# Mutating a nanobody against ribosomal protein L13

The target was 50S ribosomal protein L13 from the Patescibacteria group: MPITPHKIDAKGKSLGRVATEAASVLMGKTSPAFQKHVVADVQVIIENASKIALTPNKLKEVHVKLFSGYPGGLKERTLAQTIEKRGYGEMFMRTVGRMIPRNRLHKERMKRLVITD

The starting nanobody, numbered sequentially rather than by an antibody scheme, was: QVQLQESGGGLVQPGSSLRLSCAASGFGFKYFNMAWVRQAPGKGPEWVSSIQAYNDVTWYATSVKGRFSISRDNPSKTLYLQMNSLRPEDSAVYYCARTRNPFSMSGIDYRGQGTQVTVSS

Here is the predicted structure of the unmutated complex.
Amino acid sequence: MPITPHKIDAKGKSLGRVATEAASVLMGKTSPAFQKHVVADVQVIIENASKIALTPNKLKEVHVKLFSGYPGGLKERTLAQTIEKRGYGEMFMRTVGRMIPRNRLHKERMKRLVITD
Amino acid sequence: QVQLQESGGGLVQPGSSLRLSCAASGFGFKYFNMAWVRQAPGKGPEWVSSIQAYNDVTWYATSVKGRFSISRDNPSKTLYLQMNSLRPEDSAVYYCARTRNPFSMSGIDYRGQGTQVTVSS
Repeated sequence: MPITPHKIDAKGKSLGRVATEAASVLMGKTSPAFQKHVVADVQVIIENASKIALTPNKLKEVHVKLFSGYPGGLKERTLAQTIEKRGYGEMFMRTVGRMIPRNRLHKERMKRLVITD
Repeated sequence: QVQLQESGGGLVQPGSSLRLSCAASGFGFKYFNMAWVRQAPGKGPEWVSSIQAYNDVTWYATSVKGRFSISRDNPSKTLYLQMNSLRPEDSAVYYCARTRNPFSMSGIDYRGQGTQVTVSS
């Protein structure tokens, strides 16, 4: 079955705006052929992921906390540290994933999301 | 620091199978898209297959679809390429690569030294 690509240029855009568009397309809400029990025939490709609009304060925000198991051992990881260690993909996958209903279609819809740079 | 080391190449007859492996180190393997690229003598490099991080999505060049299978094992930081029904035109040096764009050569930021695959009668 052909999958129609939908490209979203992240350059200069906010993460929330890009993720909202991606989530909407992945759910098929922009198509009259929408069927709630069927994953839409679409692939979303986010381009220029590294050029997303991020302020210095946003980069320093804590996004991941790590618990080491020792007293006082909670560790925190900024967005900047996460990008350096894990690339840009995780922040897009997490943000889009939060916007798609956690139902039986969620995993398959997320498979239609591709992050490129 | 980023290191990719391919193995499993060799000389085989047409119709044979080979399994290539790539040991990765120096980066968070499970967070990155990975690919196989090949280059035959006198030709430009050719993208073969990619596998996306975070999910099990795979892609293949038309010339290998149905015959090759890419996979990864994140705990062991190992990328694989199962090559079945090998043909003489599959002869090339095969490179393991980390990529920012799973659809093309343009996204590759690291690759290994390569492993030779030769398919000859």

Every structure, and every gain, loss or tie described here, was computed rather than measured.

Step 1. After p.Tyr31Arg + p.Asn33Leu, the binder was predicted to hold the target more loosely than the parent sequence, initially the starting design. In CDR1, Tyr31 had hydrogen-bonded to and rested against target Arg86, while Asn33 grazed target Ile115. The variant had no reliable pose, so repulsion between the two arginines was only a possible explanation.

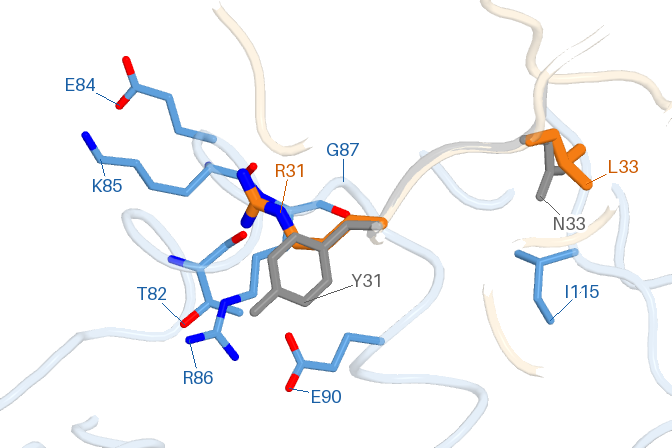
Close-up of p.Tyr31Arg + p.Asn33Leu laid onto the parent's pose near target Arg86 and Ile115, with old side chains gray, new ones orange and target residues blue. Only one of the repeated predictions is pictured each time, with dashes for its possible hydrogen bonds; a bond that most other predictions lack is treated as absent in the text.

Step 2. The predicted effect of p.Gln52Ile on binding was strongly negative. Gln52 in CDR2 had hydrogen-bonded to the backbone of target Leu113 and packed against target Val114. Isoleucine's side chain cannot form that bond, which may explain why the variant could not be placed confidently.

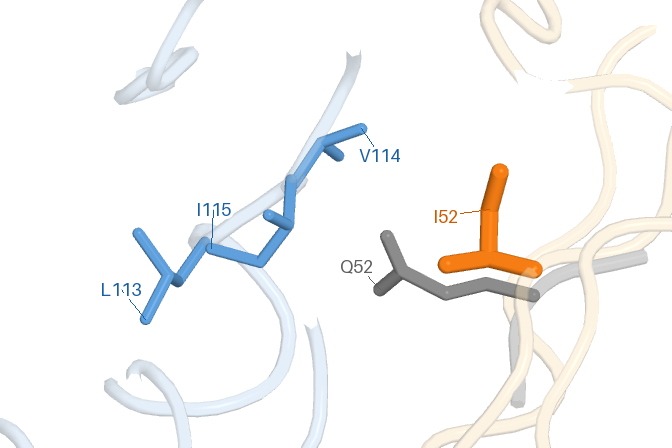
The p.Gln52Ile site with target Leu113, Val114 and Ile115.

Step 3. With the parent sequence as the baseline, p.Phe103Leu raised predicted affinity. Both side chains at this CDR3 position lay against target Ile45 and Val114. The unchanged partners left the gain unexplained, though leucine may have fitted this aliphatic patch better than a flat ring. The mutation was carried forward.

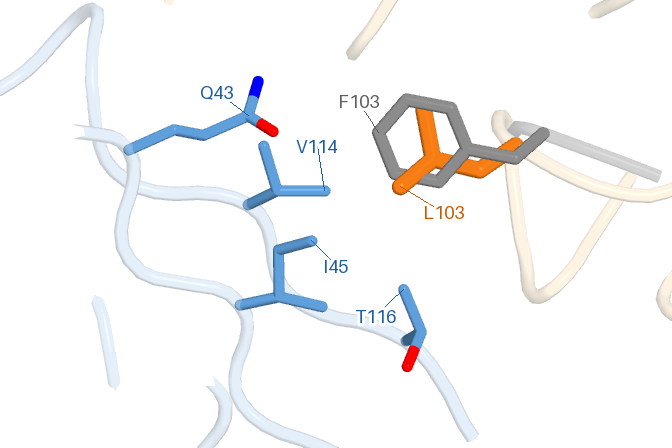
The p.Phe103Leu site with target Ile45 and Val114.

Step 4. Under p.Asn33Trp, modelled binding was far worse. Asn33 had only brushed target Ile115, and no dependable pose emerged with tryptophan. Its bulky ring system probably needed more room than this CDR1 position offered.

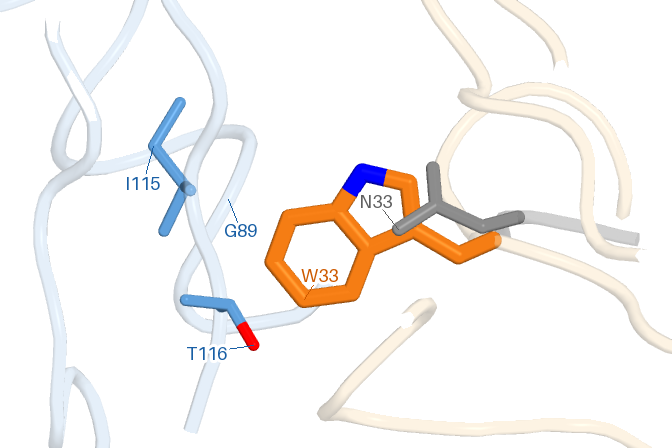
The p.Asn33Trp site with target Gly89, Ile115 and Thr116.

Step 5. In the p.Trp59Phe + p.Asn101Gln variant, the binder's predicted hold was weaker. Phe59 in CDR2 preserved tryptophan's contact with target Val114. In CDR3, Asn101 had packed against target Thr116, whereas the longer glutamine only skimmed target Thr116 and Asp117. That loosening was a plausible cause, but neither mutation was tested alone.

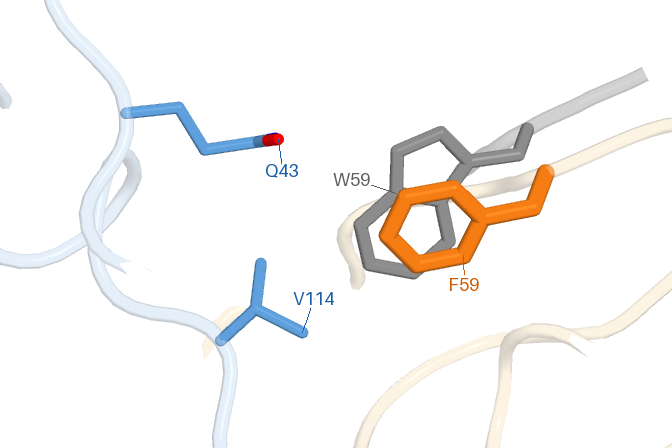
The p.Trp59Phe site with target Gln43 and Val114.

Step 6. After p.Tyr54Met + p.Val57Ala, the binder was predicted to grip the target more tightly than the parent sequence did. Met54 retained tyrosine's packing against target Gly89, Glu90 and Met93 but gave up a hydrogen bond to that glutamate's backbone. Ala57 hardly reached target Lys111, valine's former partner, while binder Gln52 gained contact with target Met93. Flexible methionine may have let CDR2 settle against the helix, although the credit belonged to the pair. Both mutations were kept.

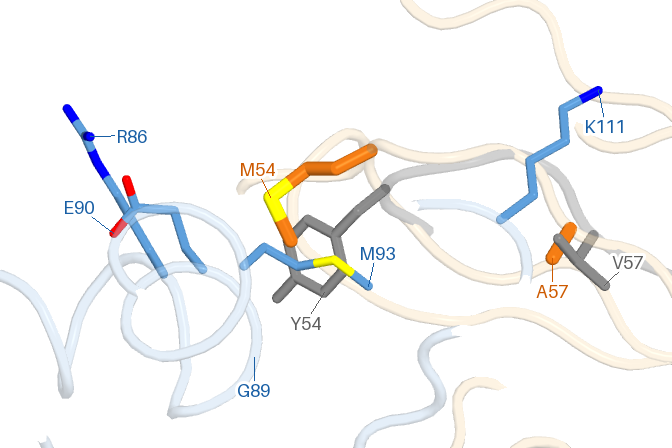
The p.Tyr54Met + p.Val57Ala sites with target Gly89, Glu90, Met93 and Lys111.

Step 7. The computed effect of p.Trp59Asn on binding was roughly neutral. Asparagine lost tryptophan's packing against target Val114, while binder Pro102 gained contact with target Thr116. Either the ring contributed little or the new contact compensated. The parent sequence retained Trp59.

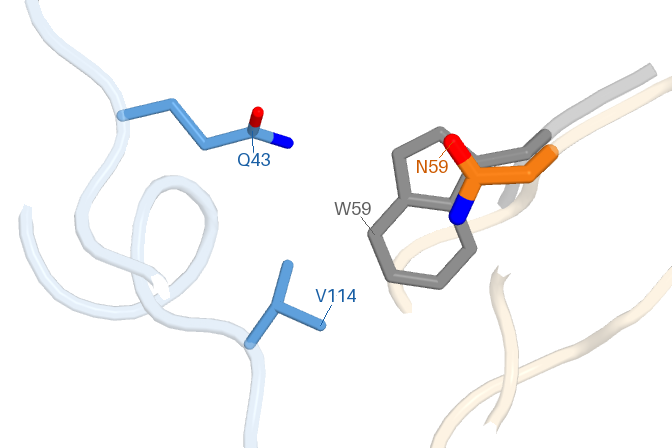
The p.Trp59Asn site with target Gln43 and Val114.

Step 8. Relative to the parent sequence, p.Asn33Ser raised predicted affinity. Asparagine's faint touch on target Ile115 gave way to no lasting contact, and binder Pro102 lost its packing against target Val114. These contacts did not explain the gain, though a smaller residue may have eased CDR1's fit. Ser33 joined the parent sequence.

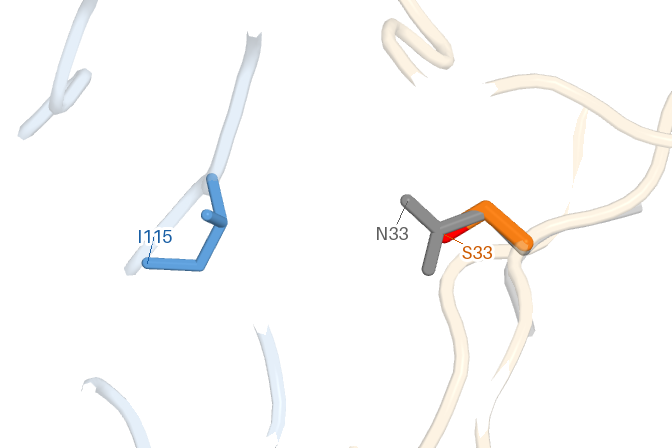
The p.Asn33Ser site with target Ile115.

Step 9. Under p.Asn55Ile + p.Arg100Leu, predicted binding was much worse. Asn55 in CDR2 had packed against target Met93 and Lys111 and hydrogen-bonded to the backbone of target Met110 and Leu113. Arg100 in CDR3 had held target Asp117 through a salt bridge and a bond between their backbones. No trustworthy pose remained, plausibly because hydrocarbon side chains could replace neither the amide nor the charge.

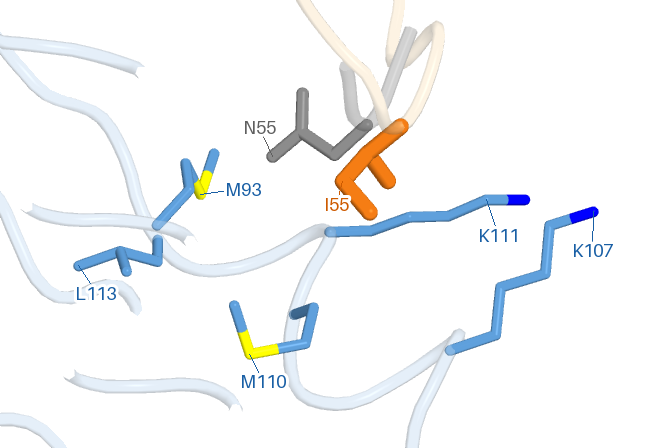
The p.Asn55Ile site with target Met93, Met110, Lys111 and Leu113.

Step 10. In the p.Tyr31Arg variant, the modelled hold on the target was much weaker. Arginine still lay against target Arg86 but lost tyrosine's hydrogen bond to it and the packing against target Glu90. Elsewhere, binder Asn55 lost contact with target Lys111, and binder Pro102 regained target Val114. Trading a bonded ring for a like charge beside the target's arginine probably accounted for the damage.

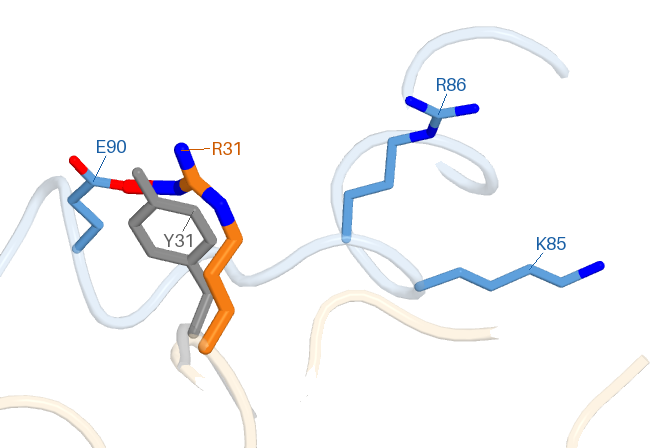
The p.Tyr31Arg site with target Lys85, Arg86 and Glu90.

Step 11. After p.Trp59Arg + p.Pro102Leu, the binder was expected to hold on far more loosely than the parent sequence. Arg59 exchanged packing against target Val114 for a hydrogen bond to target Gln43. Leu102 gained packing and a backbone hydrogen bond with target Thr116, which proline had only grazed. However, binder Asn101 lost target Thr116, and binder Leu103 left target Ile45 and Val114. Disturbing CDR3 apparently cost more than the new bonds returned.

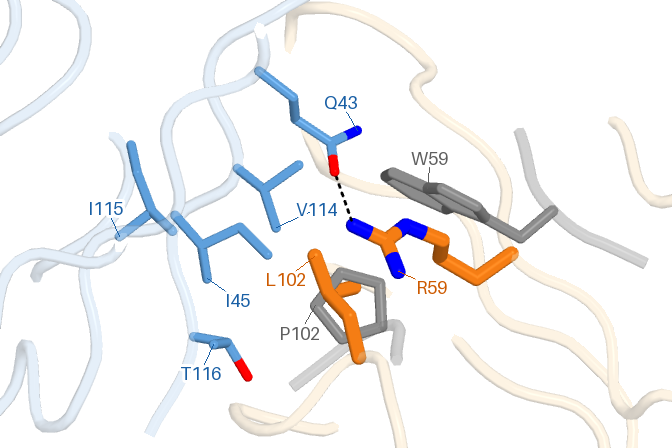
The p.Trp59Arg + p.Pro102Leu sites with target Gln43, Ile45, Val114 and Thr116.

Step 12. The predicted effect of p.Asn55Glu on binding was negative. Glutamate packed against target Met93, Met110 and Lys111, but asparagine's bonds to the backbone of target Met110 and Leu113 disappeared. An amide can donate hydrogen bonds to backbone carbonyls and a carboxylate cannot, which was the likely difference.

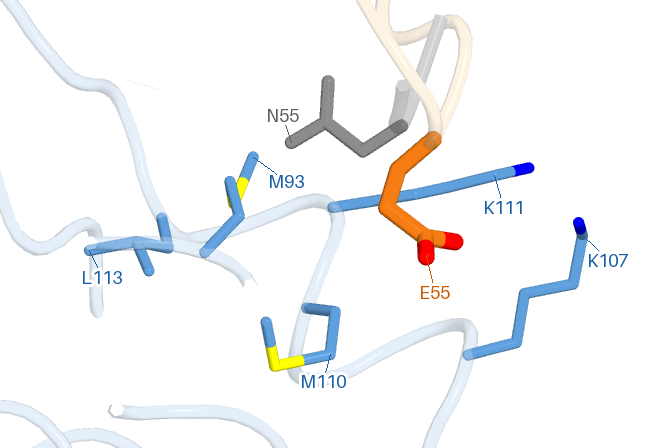
The p.Asn55Glu site with target Met93, Met110, Lys111 and Leu113.

Step 13. Against the parent sequence, p.Gly28Ser + p.Met54Tyr sharply lowered predicted affinity. Position 28 in CDR1 made no stable target contact either way. The restored Tyr54 kept methionine's partners, added target Gly89 and hydrogen-bonded to the backbone of target Arg86, but binder Tyr31 lost contact with target Glu90. Together with step 6, this suggested a preference for methionine, though replacing glycine could also have strained CDR1.

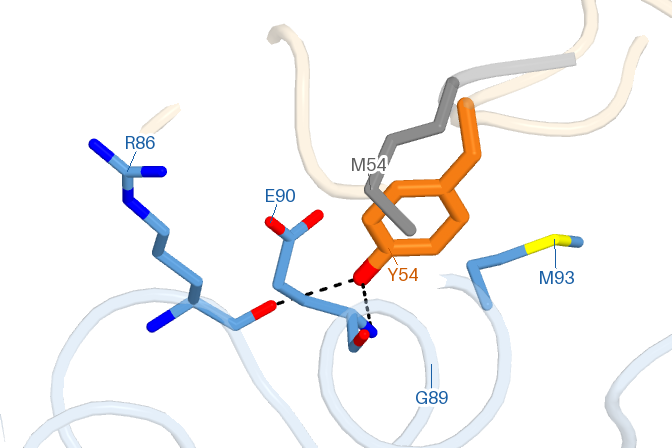
The p.Met54Tyr site with target Arg86, Gly89, Glu90 and Met93.

Step 14. Under p.Tyr31Gln + p.Asn101Ser, computed binding was far worse. Tyr31 had engaged target Arg86 and Glu90, and Asn101 had rested against target Thr116. Both replacements were smaller and may have lost that packing, but without a reliable pose their contributions remained unclear.

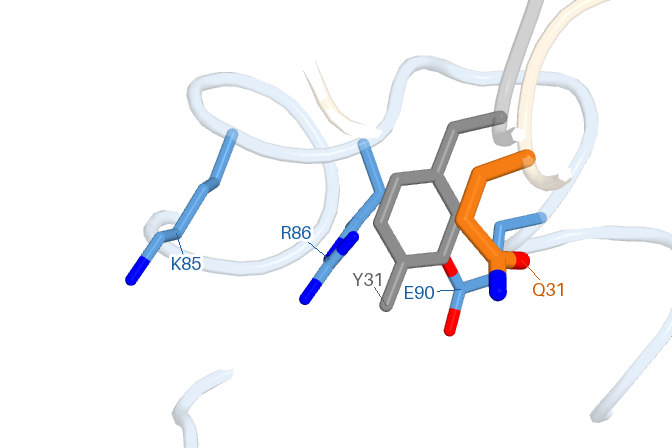
The p.Tyr31Gln site with target Lys85, Arg86 and Glu90.

Step 15. In the p.Tyr31Asp + p.Arg100His variant, the predicted hold was much weaker, and no convincing pose emerged. Aspartate offered a charge complementary to target Arg86 but lacked tyrosine's ring and reach. Histidine, shorter than arginine and mostly neutral, was unlikely to preserve the salt bridge to target Asp117. Either loss could have been responsible.

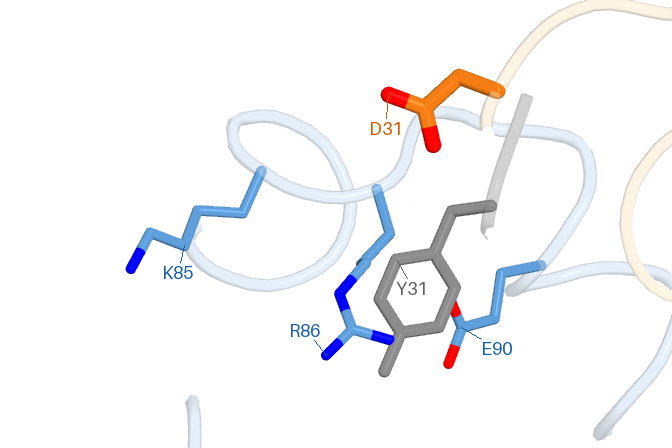
The p.Tyr31Asp site with target Lys85, Arg86 and Glu90.

Step 16. After p.Gln52Leu, the modelled binder held the target far more loosely than the parent sequence did. Gln52 had touched target Met93 and hydrogen-bonded to the backbone of target Leu113 and Ile115, whereas leucine merely lay against target Val114. Binder Asn55, Ala57 and Trp59 all gained packing, which apparently could not make up for those bonds.

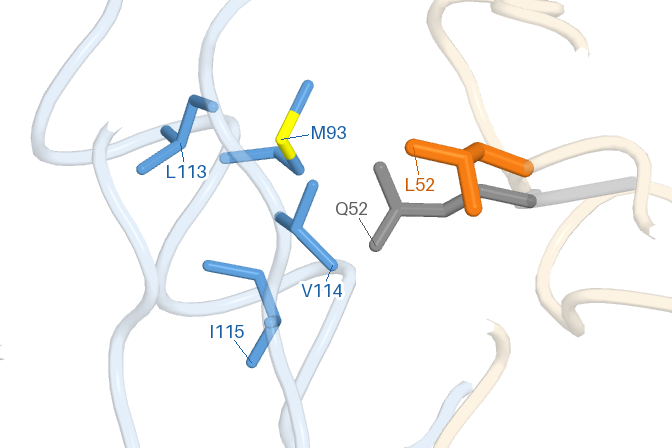
The p.Gln52Leu site with target Met93, Leu113, Val114 and Ile115.

Step 17. The computed effect of p.Ala53Trp on binding was strongly negative. Ala53 in CDR2 had only grazed target Met93, and the variant could not be positioned reliably. A large ring here may have crowded the target helix or displaced the neighbouring binder residues.

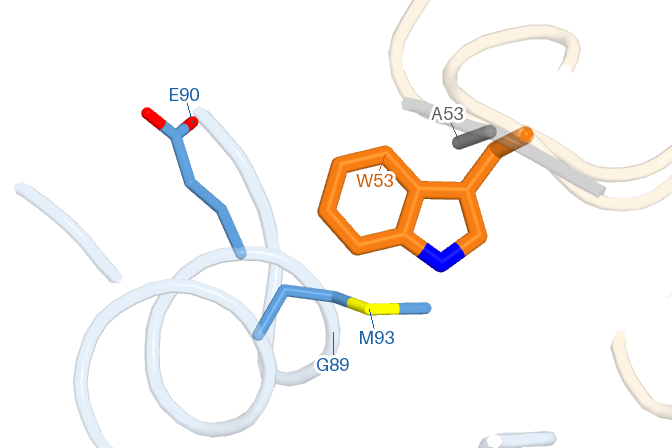
The p.Ala53Trp site with target Gly89, Glu90 and Met93.

Step 18. With the parent sequence as the baseline, p.Gln52Tyr greatly lowered predicted affinity, leaving no credible pose. Although tyrosine can form hydrogen bonds, its rigid ring probably could not reproduce glutamine's geometry against the backbone of target Leu113 and Ile115.

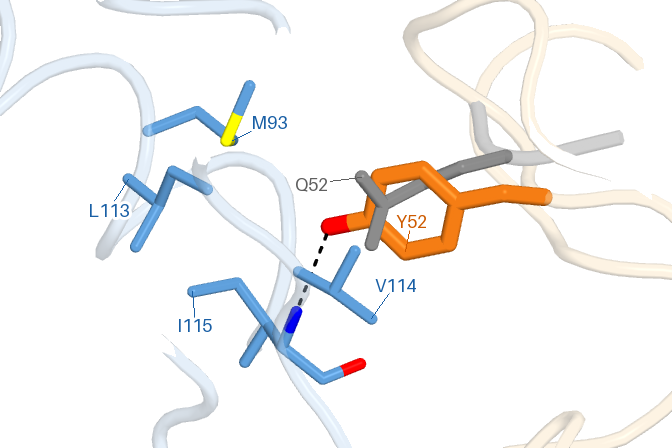
The p.Gln52Tyr site with target Met93, Leu113, Val114 and Ile115.

The best design carried p.Asn33Ser + p.Tyr54Met + p.Val57Ala + p.Phe103Leu. It had a confidently modelled interface and was predicted to bind far better than the starting nanobody.

Its sequence was: QVQLQESGGGLVQPGSSLRLSCAASGFGFKYFSMAWVRQAPGKGPEWVSSIQAMNDATWYATSVKGRFSISRDNPSKTLYLQMNSLRPEDSAVYYCARTRNPLSMSGIDYRGQGTQVTVSS

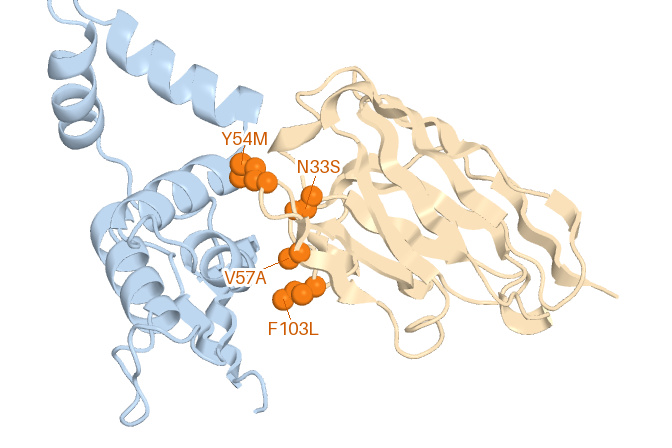
The whole final complex, with the target pale blue, the binder pale orange and side chains that differ from the start as orange spheres.

Overall, the predictions favored a binder that met the target's backbone with amide side chains: Gln52 for target Leu113 and Ile115, and Asn55 for target Met110 and Leu113. Along the target's helical surface, they favored aromatic Tyr31 against target Arg86 and Glu90, and flexible Met54, introduced together with Ala57, against target Glu90 and Met93. Aliphatic Leu103 suited the patch formed by target Ile45 and Val114. The best model also placed binder Phe32 against target Arg86 and Gly87, positively charged Arg100 against target Asp117, and Asn101 against target Thr116, although no step isolated their contributions. Binder position 33 did best with a small serine, while position 59 tolerated asparagine in place of tryptophan.

The predictions disfavored tryptophan at binder positions 33 and 53, replacing the amides at 52 and 55, and putting arginine at 31. They also argued against seeking extra contacts at the expense of the hydrogen bonds to the target's backbone or the packing of binder Leu103.